# Designing a minibinder against an Acidobacteriota OB-fold protein

This site asks a binder to cover a chemically mixed surface. A helical segment presents adjacent arginines, charged at their tips and aliphatic along their stems. Beside them lie a loop glycine, which offers only backbone, and a strand where polar residues adjoin a phenylalanine.

The target is an OB-fold nucleic acid binding domain-containing protein from an Acidobacteriota bacterium, and the binder has 64 residues. Every structure and every effect on binding described here is computed, not measured.

Target sequence: MTVATGPGLGGVLLLGLLAGAAPAAGHHAFSAEFDADRPLRLVGTVSRTEWINPHSWIHVDVEGEDGEVVTWAIECGAPNALMRRGLNKNSVPVGTELVIDGFGAKNGSNTANARDITFPDGSQFFVGSSGIGAPYERR

Starting binder: QDYLKELDELLEKYKDDAEIQEIIKEMRENLEDNLKKGFNVDQAFKNAMEYLKGVLEEKERERQ

Folding the sequences together gives this model.
């Protein structure tokens, strides 16, 4: 198992359980790129967003403990799914600090699949994708 | 003001439309979660309702 956090990523909190959950029924992109056994939490500042199909993307700058800044690409659900949850391109302006809960990439890159985002006022939104076999789809 | 009541009325009005049912149920769940936390949901609800109205308008055009 490869951990998405490394030295110098001091804004990254690994609060998830490293549970040995059985693999989901495999027919989806999630398990090809992301690891359900690697939950992660990022705290970062939005630098860019992309409201495109089939996944919206939020890019956040995460400051490490030694002051290094790393940009993470955060995969979210499609724009229409996010809009049903009350988010649109104007909801996440550049400069917004977010807490992102999700799952890290298998290859150790600075890419994550988001489950939830939390805004500075504490409001939280489910931003996960549909139809990719992610752990949060079994509700 | 009573967002949950508005959503419940729409669920009954469109009870025979599975797509609309699913959209409204998801909107309701997100709204309930934020209300329980004491957050102001006005802008998020407005945004979600604008999306739903677009879906309803498209369905109305398809019927004509």
């Amino acid at each position: 198992m490869t951990v998405a956090t490394g030295p110098g990523l001091g804004g990254v909190l690994l609060l998830g359980l490293l549970a040995g959950a059985a693999p989901a029924a495999g027919h989806h992109a999630f398990s090809a790129e992301f690891d359900a056994d690697r939950p992660l939490r990022l705290v970062g500042t939005v630098s860019r967003t992309e409201w495109i199909n089939p996944h919206s993307w939020i890019h956040v700058d995460v400051e490490g403990e030694d002051g290094e800044v790393v940009t993470w690409a955060i995969e979210c659900g499609a724009p229409n799914a996010l809009m049903r949850r009350g988010l649109n391109k104007n909801s996440v302006p550049v400069g917004t600090e977010l807490v992102i809960d999700g799952f890290g990439a298998k290859n150790g890159s600075n890419t994550a699949n988001a489950r939830d985002i939390t805004f500075p006022d504490g409001s939280q939104f489910f931003v996960g994708s549909s139809g990719i076999g992610a752990p949060y789809e079994r509700r | 003001q009573d967002y949950l009541k508005e959503l419940d009325e729409l669920l009954e009005k469109y009870k025979d439309d599975a797509e609309i049912q699913e959209i409204i149920k998801e909107m309701r769940e997100n709204l309930e979660d934020n209300l329980k936390k004491g957050f102001n949901v006005d802008q998020a609800f407005k945004n979600a309702m604008e999306y739903l109205k677009g879906v309803l308008e498209e369905k109305e055009r398809e019927r004509q």

Initially, the binder's helix 2 faces target Arg84 and Arg85 and reaches Gln124. The following loop lies against the target strand, while helix 3 spans target Met83, Gly86 and Phe125. Throughout, residues numbered 80 or higher belong to the target and the rest to the binder. Each mutant is made from the best design so far and compared with it.

## F39H/Y51F

Binder Phe39, in the loop, rests on target Gly122 and Ser123, while Tyr51 in helix 3 lies against Asn80, Met83 and Arg84. Built from the starting design, this mutant is the weaker predicted binder. It has no reliable placement on the target, so the more polar ring at 39 cannot be separated from the missing hydroxyl at 51.

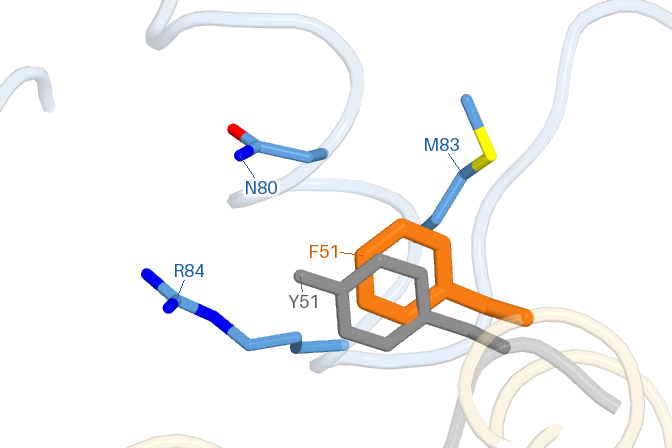
Y51F beside target Asn80, Met83 and Arg84, with the old side chain gray, the new one orange and target residues blue. These views use one predicted model apiece and draw its polar contacts as dashes; a bond that most other predictions lack is treated as absent in the text.

## N34Y/N47Q

Binder Asn34 in helix 2 grazes target Ser123, Gln124 and Phe125. Asn47 in helix 3 sits against Gly86 and hydrogen-bonds to its backbone. The mutant is expected to bind less avidly than the starting design, and its position is uncertain. Glutamine's extra methylene may misplace the amide, though the bulky tyrosine could also be responsible.

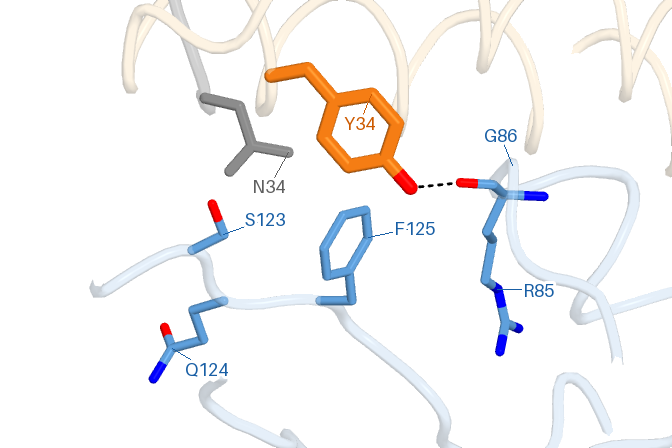
N34Y with target Ser123, Gln124 and Phe125.

## E26A

Binder Glu26 in helix 2 forms salt bridges with target Arg84 and Arg85. Predicted affinity after E26A stands below that of the starting design. No dependable complex emerges, plausibly because a methyl group cannot balance the arginines' positive charge.

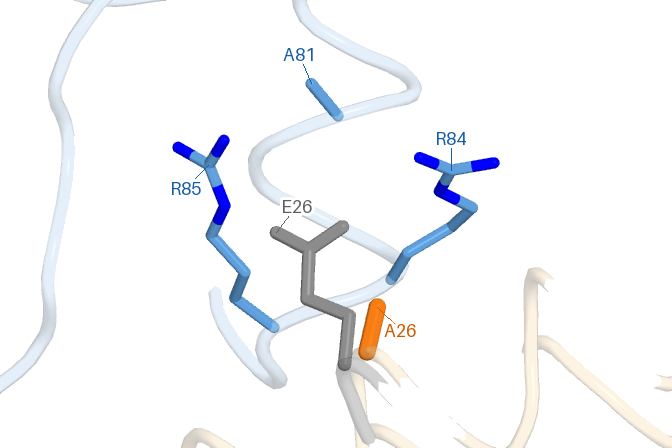
E26A with target Ala81, Arg84 and Arg85.

## E26W

The same arginine-pairing glutamate, which also lies against target Arg85, now becomes tryptophan. E26W is worth a look because it impairs modelled binding. An indole can stack on arginine, but no trustworthy arrangement appears, suggesting that bulk is no substitute for charge here.

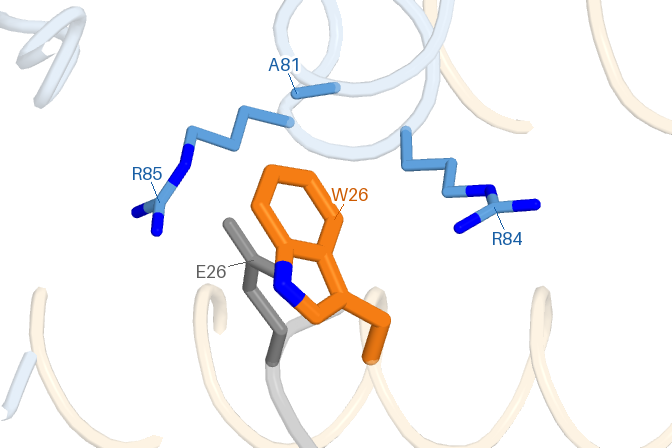
E26W with target Ala81, Arg84 and Arg85.

## I23V/E26H

In helix 2, binder Ile23 leans on target Arg84, a turn away from the Glu26 salt bridges. The computed effect of I23V/E26H on binding is negative, and the new contacts are unresolved. Losing the carboxylate is again a likely cause, although the shorter valine may contribute.

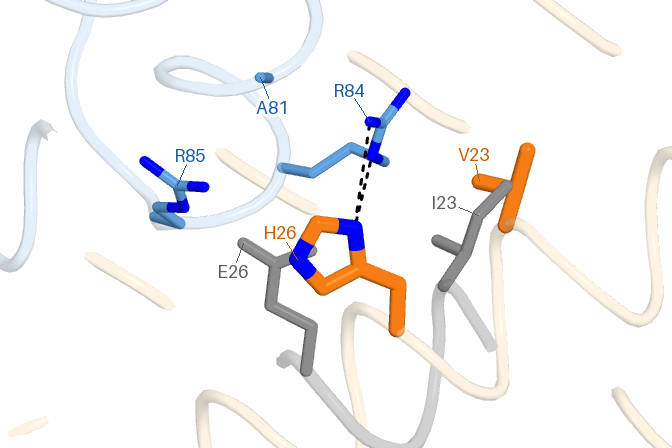
I23V/E26H with target Ala81, Arg84 and Arg85.

## N47Y

This replacement puts an aromatic ring where binder Asn47 hydrogen-bonds to the backbone of target Gly86. Made from the starting design, the mutant is predicted to be the weaker binder. It finds no well-defined position, perhaps because tyrosine is too large to reproduce the amide's close approach to the backbone.

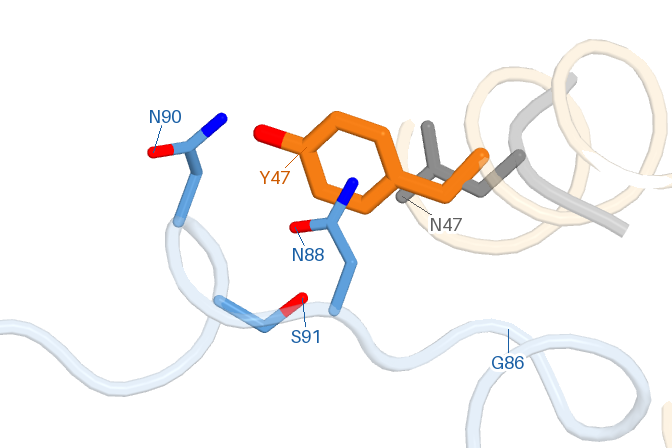
N47Y with target Gly86, Asn88, Asn90 and Ser91.

## A48L

Binder Ala48 in helix 3 only just reaches target Met83, Arg84 and Gly86. With A48L, the binder is expected to bind more avidly than the starting design. Leu48 settles against Arg84, Arg85 and Gly86, probably filling space that alanine leaves open. Glu26 loses its packing against Arg85 but keeps its salt bridges. A48L is carried forward.

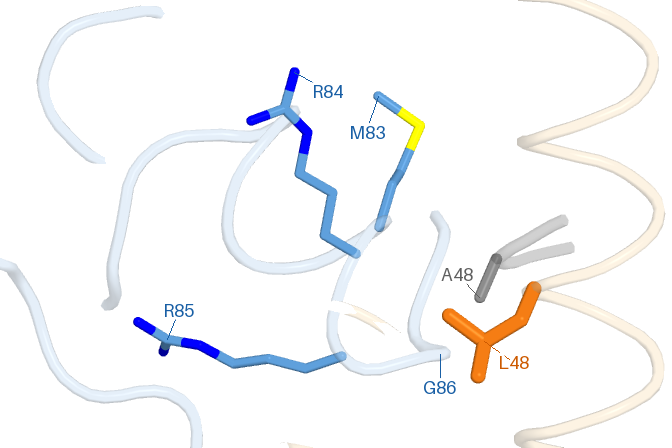
A48L with target Met83, Arg84, Arg85 and Gly86.

## M27Q/F39V

In the A48L design, binder Met27 in helix 2 lies against target Arg84, and Phe39 against Gln124. Computed affinity after M27Q/F39V stands far below that of the best design so far. The mutant cannot be placed reliably. Both replacements remove nonpolar surface, and this pair alone cannot show which matters.

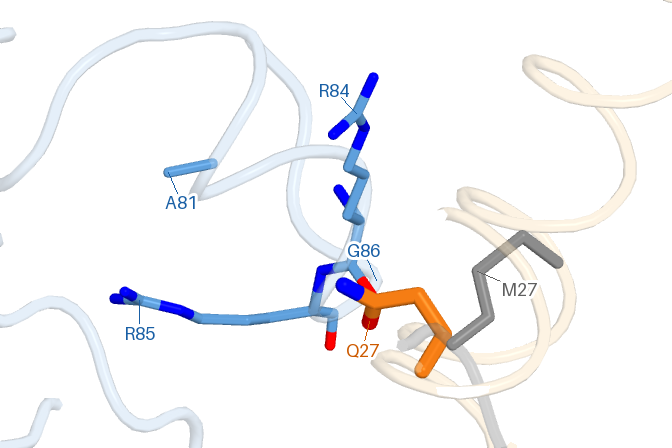
M27Q laid onto the earlier design's pose, with target Arg84, Arg85 and Gly86.

## F39Y/L48A

Binder Phe39, touching target Gln124, gains a hydroxyl, while Leu48, covering Arg84 to Gly86, returns to alanine. The pair deserves a look because it impairs predicted binding. Tyr39 spreads over Gly122, Ser123 and Gln124, but Ala48 hardly reaches the target. Lost leucine packing is the likely cost, although tyrosine's own effect is not isolated.

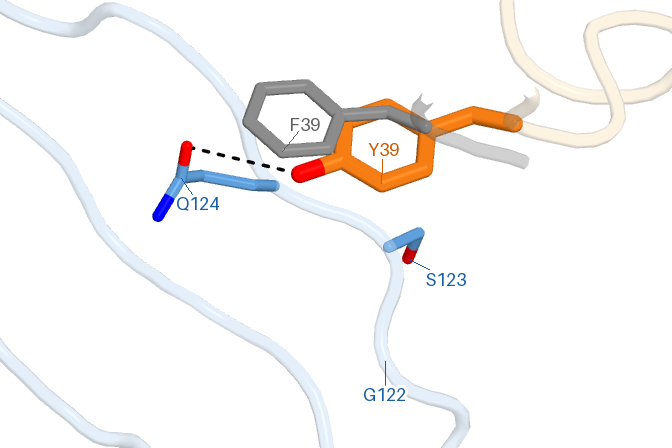
F39Y with target Gly122, Ser123 and Gln124.

## M27Q

Binder Met27, resting on target Arg84, is now replaced alone in the A48L design. The predicted effect on binding is strongly negative, and no credible complex forms. M27Q thus suffices for a large loss without F39V. In this setting, methionine's nonpolar contact with the arginine probably helps seat helix 2.

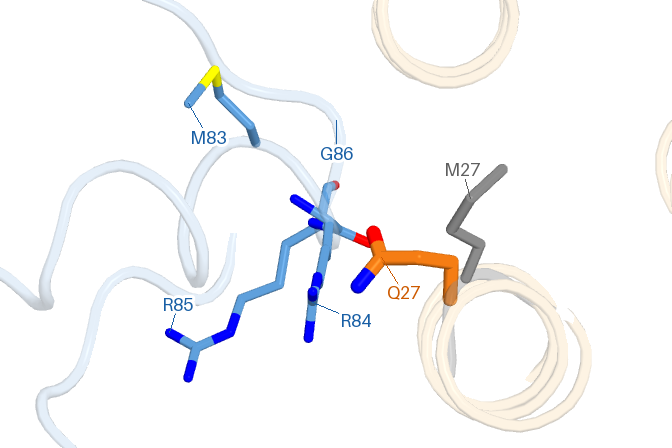
M27Q laid onto the earlier design's pose, with target Met83, Arg84 and Arg85.

## N30I/F39V

Binder Asn30 in helix 2 hydrogen-bonds to the backbone of target Arg84 and touches Arg85, while Phe39 meets Gln124. Built from the A48L design, this mutant is by far the weaker predicted binder. Its placement is uncertain. Giving up a backbone hydrogen bond and an aromatic contact together may leave too little to hold it.

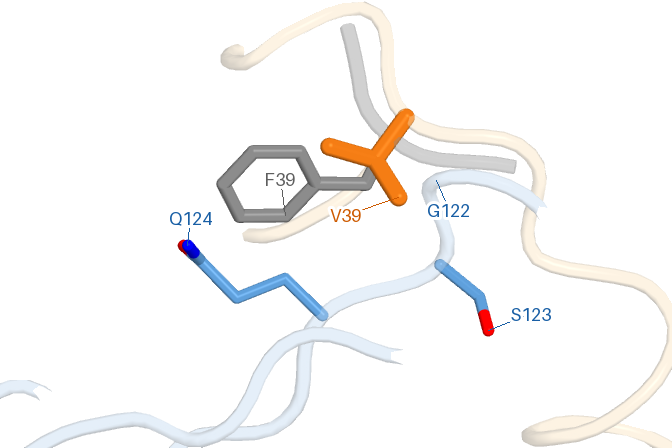
F39V laid onto the earlier design's pose, with target Gly122, Ser123 and Gln124.

## F39V/A44I

Binder Phe39 contacts target Gln124, and Ala44 in helix 3 contacts Phe125. The mutant is expected to bind far more avidly than the best design so far.

Val39 lies against Gly122 and Ser123, and Ile44 offers Phe125 a larger hydrophobic partner. Binder Asn34 and Lys37 gain packing against Ser123 and Gln124 respectively, while Glu26 loses its salt bridge to Arg84. A smaller loop residue and a larger helix residue seem to fit the strand better, though neither is tested alone. Both are carried forward with A48L.

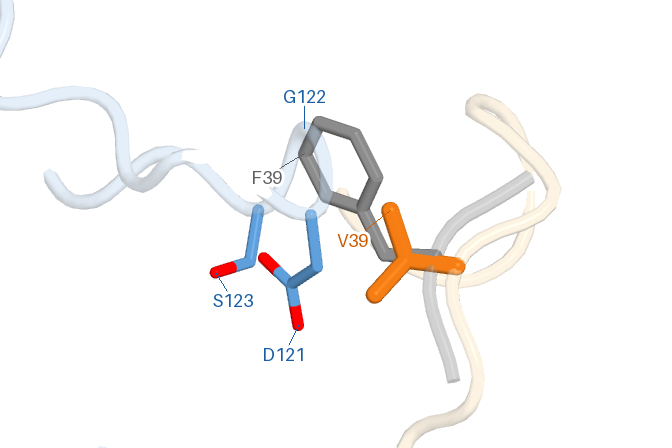
F39V with target Asp121, Gly122 and Ser123, the old binder laid onto the new pose.

## M27Q on F39V/A44I/A48L

In this design, binder Met27 only brushes target Arg84. Modelled affinity after M27Q stands below that of the best design so far.

Gln27 hydrogen-bonds to the Arg84 backbone, Asn30 bonds to the Arg85 backbone, and Glu26 regains its Arg84 salt bridge. Helix 3, however, loses the hydrogen bonds from Asn47 to Asn88 and from Tyr51 to Arg84, along with Leu48's packing against Arg84. Those losses apparently outweigh the gains on helix 2.

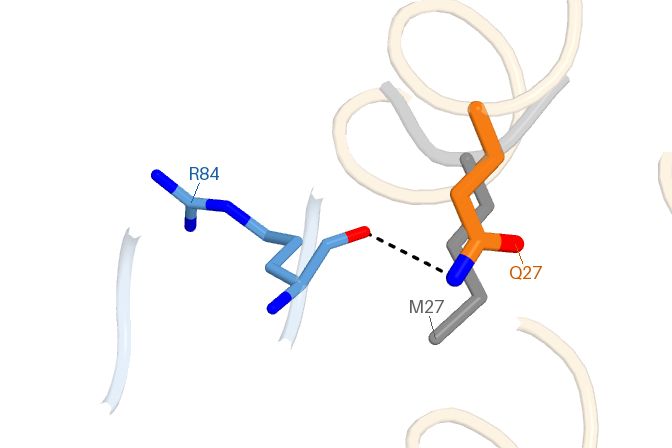
M27Q with target Arg84.

## M27Q/N30I

Binder Met27, at the edge of target Arg84, is replaced together with Asn30, which lies against Arg85. The pair is worth a look because it improves predicted binding.

Gln27 again bonds to the Arg84 backbone, with the same restored salt bridge and the same helix 3 losses. Ile30 rests on Arg85, and Val39 extends its contact to Asp121. Only N30I distinguishes this mutant from the previous one, so it makes the difference when Gln27 is present. Isoleucine may suit the arginine's aliphatic stem once glutamine supplies a backbone hydrogen bond, a partner that N30I/F39V lacks. Both replacements are carried forward.

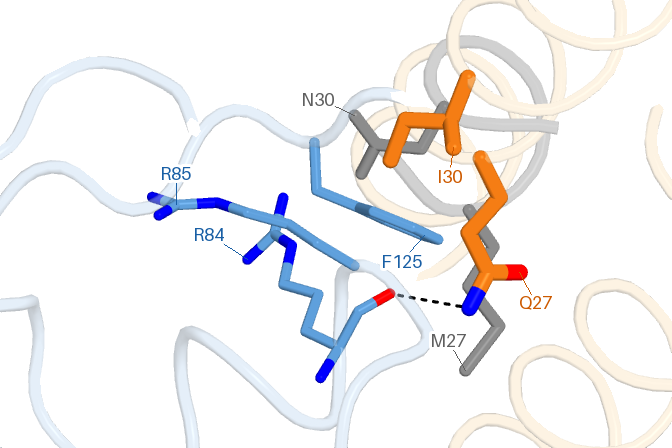
M27Q/N30I with target Arg84, Arg85 and Phe125.

## Q27Y/N47S

Binder Gln27 and Asn47 hydrogen-bond to the target backbone at Arg84 and Gly86 respectively. The computed effect of Q27Y/N47S on binding is strongly negative, with no dependable bound geometry. Tyrosine may be too bulky and serine too short to keep those bonds, and either could account for the loss.

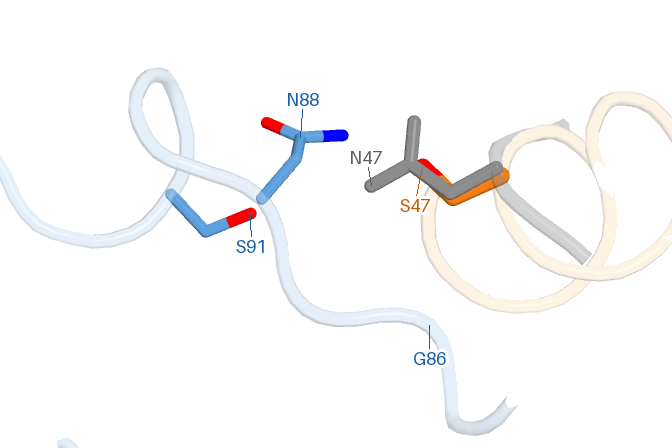
N47S with target Gly86, Asn88 and Ser91.

## K37F/L48Q

Binder Lys37 in helix 2 lies along target Gln124, and Leu48 covers Arg85 and Gly86. Made from the best design so far, this mutant is predicted to be much the weaker binder. Its contacts cannot be assigned. A polar amide may be a poor substitute for leucine, but the rigid ring at 37 could also interfere.

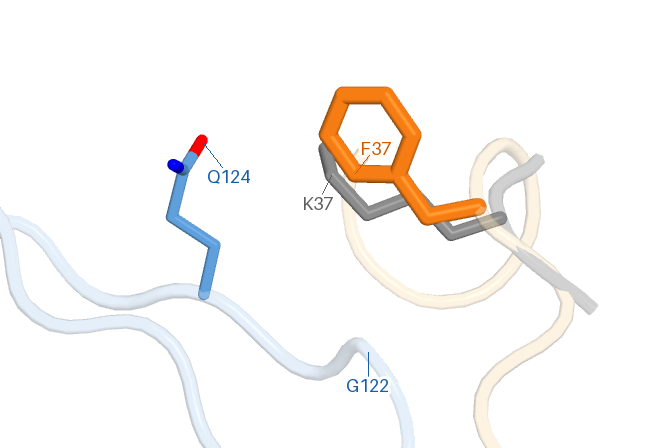
K37F laid onto the earlier design's pose, with target Gly122 and Gln124.

## N47D

Binder Asn47, bonded to the backbone of target Gly86, becomes an acid of nearly identical shape. The mutant is expected to bind far less avidly than the best design so far, and has no reliable placement. Aspartate adds negative charge and lacks the amide's hydrogen-bond donor, which suggests that Asn47 donates to a backbone carbonyl and that size alone is insufficient.

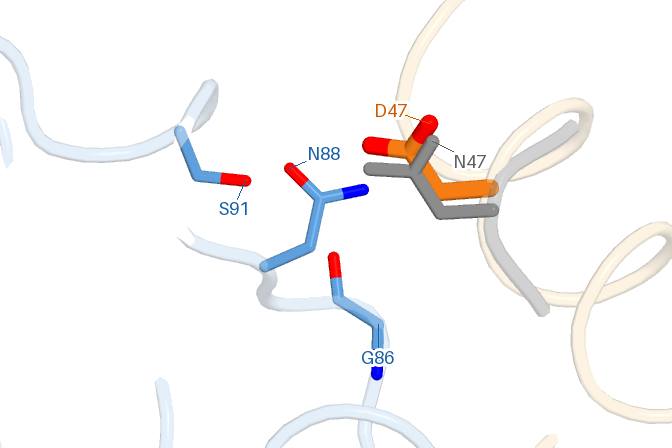
N47D laid onto the earlier design's pose, with target Gly86, Asn88 and Ser91.

## E22K/N47H

Binder Glu22 in helix 2 skims target Arg84, while Asn47 holds the Gly86 backbone. Predicted affinity after E22K/N47H stands far below that of the best design so far, and the complex is poorly defined. Histidine may not match asparagine's bonding geometry, and lysine may repel the arginine. Their shares are unknown.

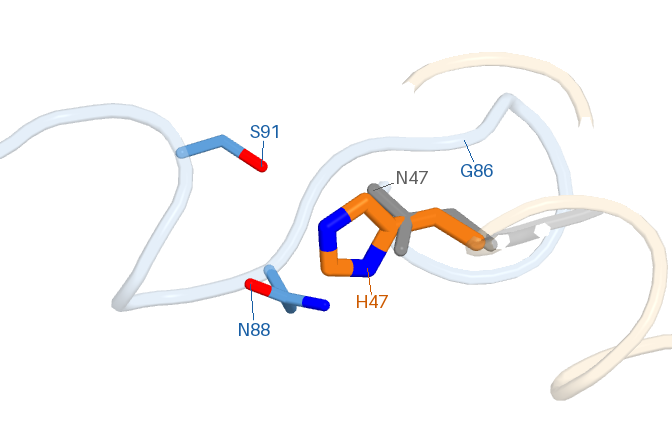
N47H laid onto the earlier design's pose, with target Gly86, Asn88 and Ser91.

## V39Y/Y51Q

Binder Val39 nestles against target Asp121, Gly122 and Ser123, and Tyr51 covers Met83 and Arg84. The pair merits a look because it greatly impairs modelled binding. No convincing arrangement remains. A large ring at 39 could crowd the strand, while glutamine at 51 gives up a broad aromatic surface.

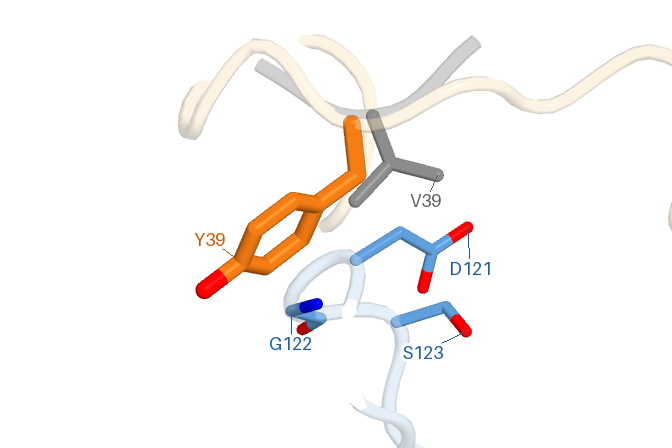
V39Y laid onto the earlier design's pose, with target Asp121, Gly122 and Ser123.

## Final design: M27Q/N30I/F39V/A44I/A48L

The best design overall is predicted to bind far better than the starting one, and its interface is modelled with confidence.

Final binder: QDYLKELDELLEKYKDDAEIQEIIKEQREILEDNLKKGVNVDQIFKNLMEYLKGVLEEKERERQ

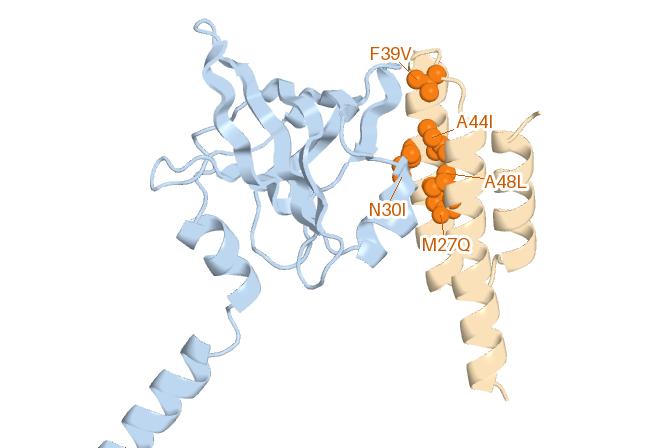
The final complex, with the target pale blue, the binder pale orange and side chains that differ from the start as orange spheres.

## What this target wants from a binder

Around target Arg84 and Arg85, the predictions favor a carboxylate at binder position 26, surrounded by packing from Ile23, Ile30, Leu48 and Tyr51. They also favor neutral amides directed at the target backbone: Asn47 at Gly86 and, when accompanied by Ile30, Gln27 at Arg84. Along the target strand, they favor compact Val39 together with hydrophobic Ile44 against Phe125, supported by Asn34 and Lys37 at Ser123 and Gln124.

The predictions argue against removing the charge at 26, shrinking Leu48 or replacing Asn47, even with similarly shaped aspartate. Evidence against a polar residue at 48 or the loss of Tyr51 comes only from paired replacements. Positions 27, 30 and 39 are best judged with their neighbors, since the same replacements appear in both predicted gains and predicted losses.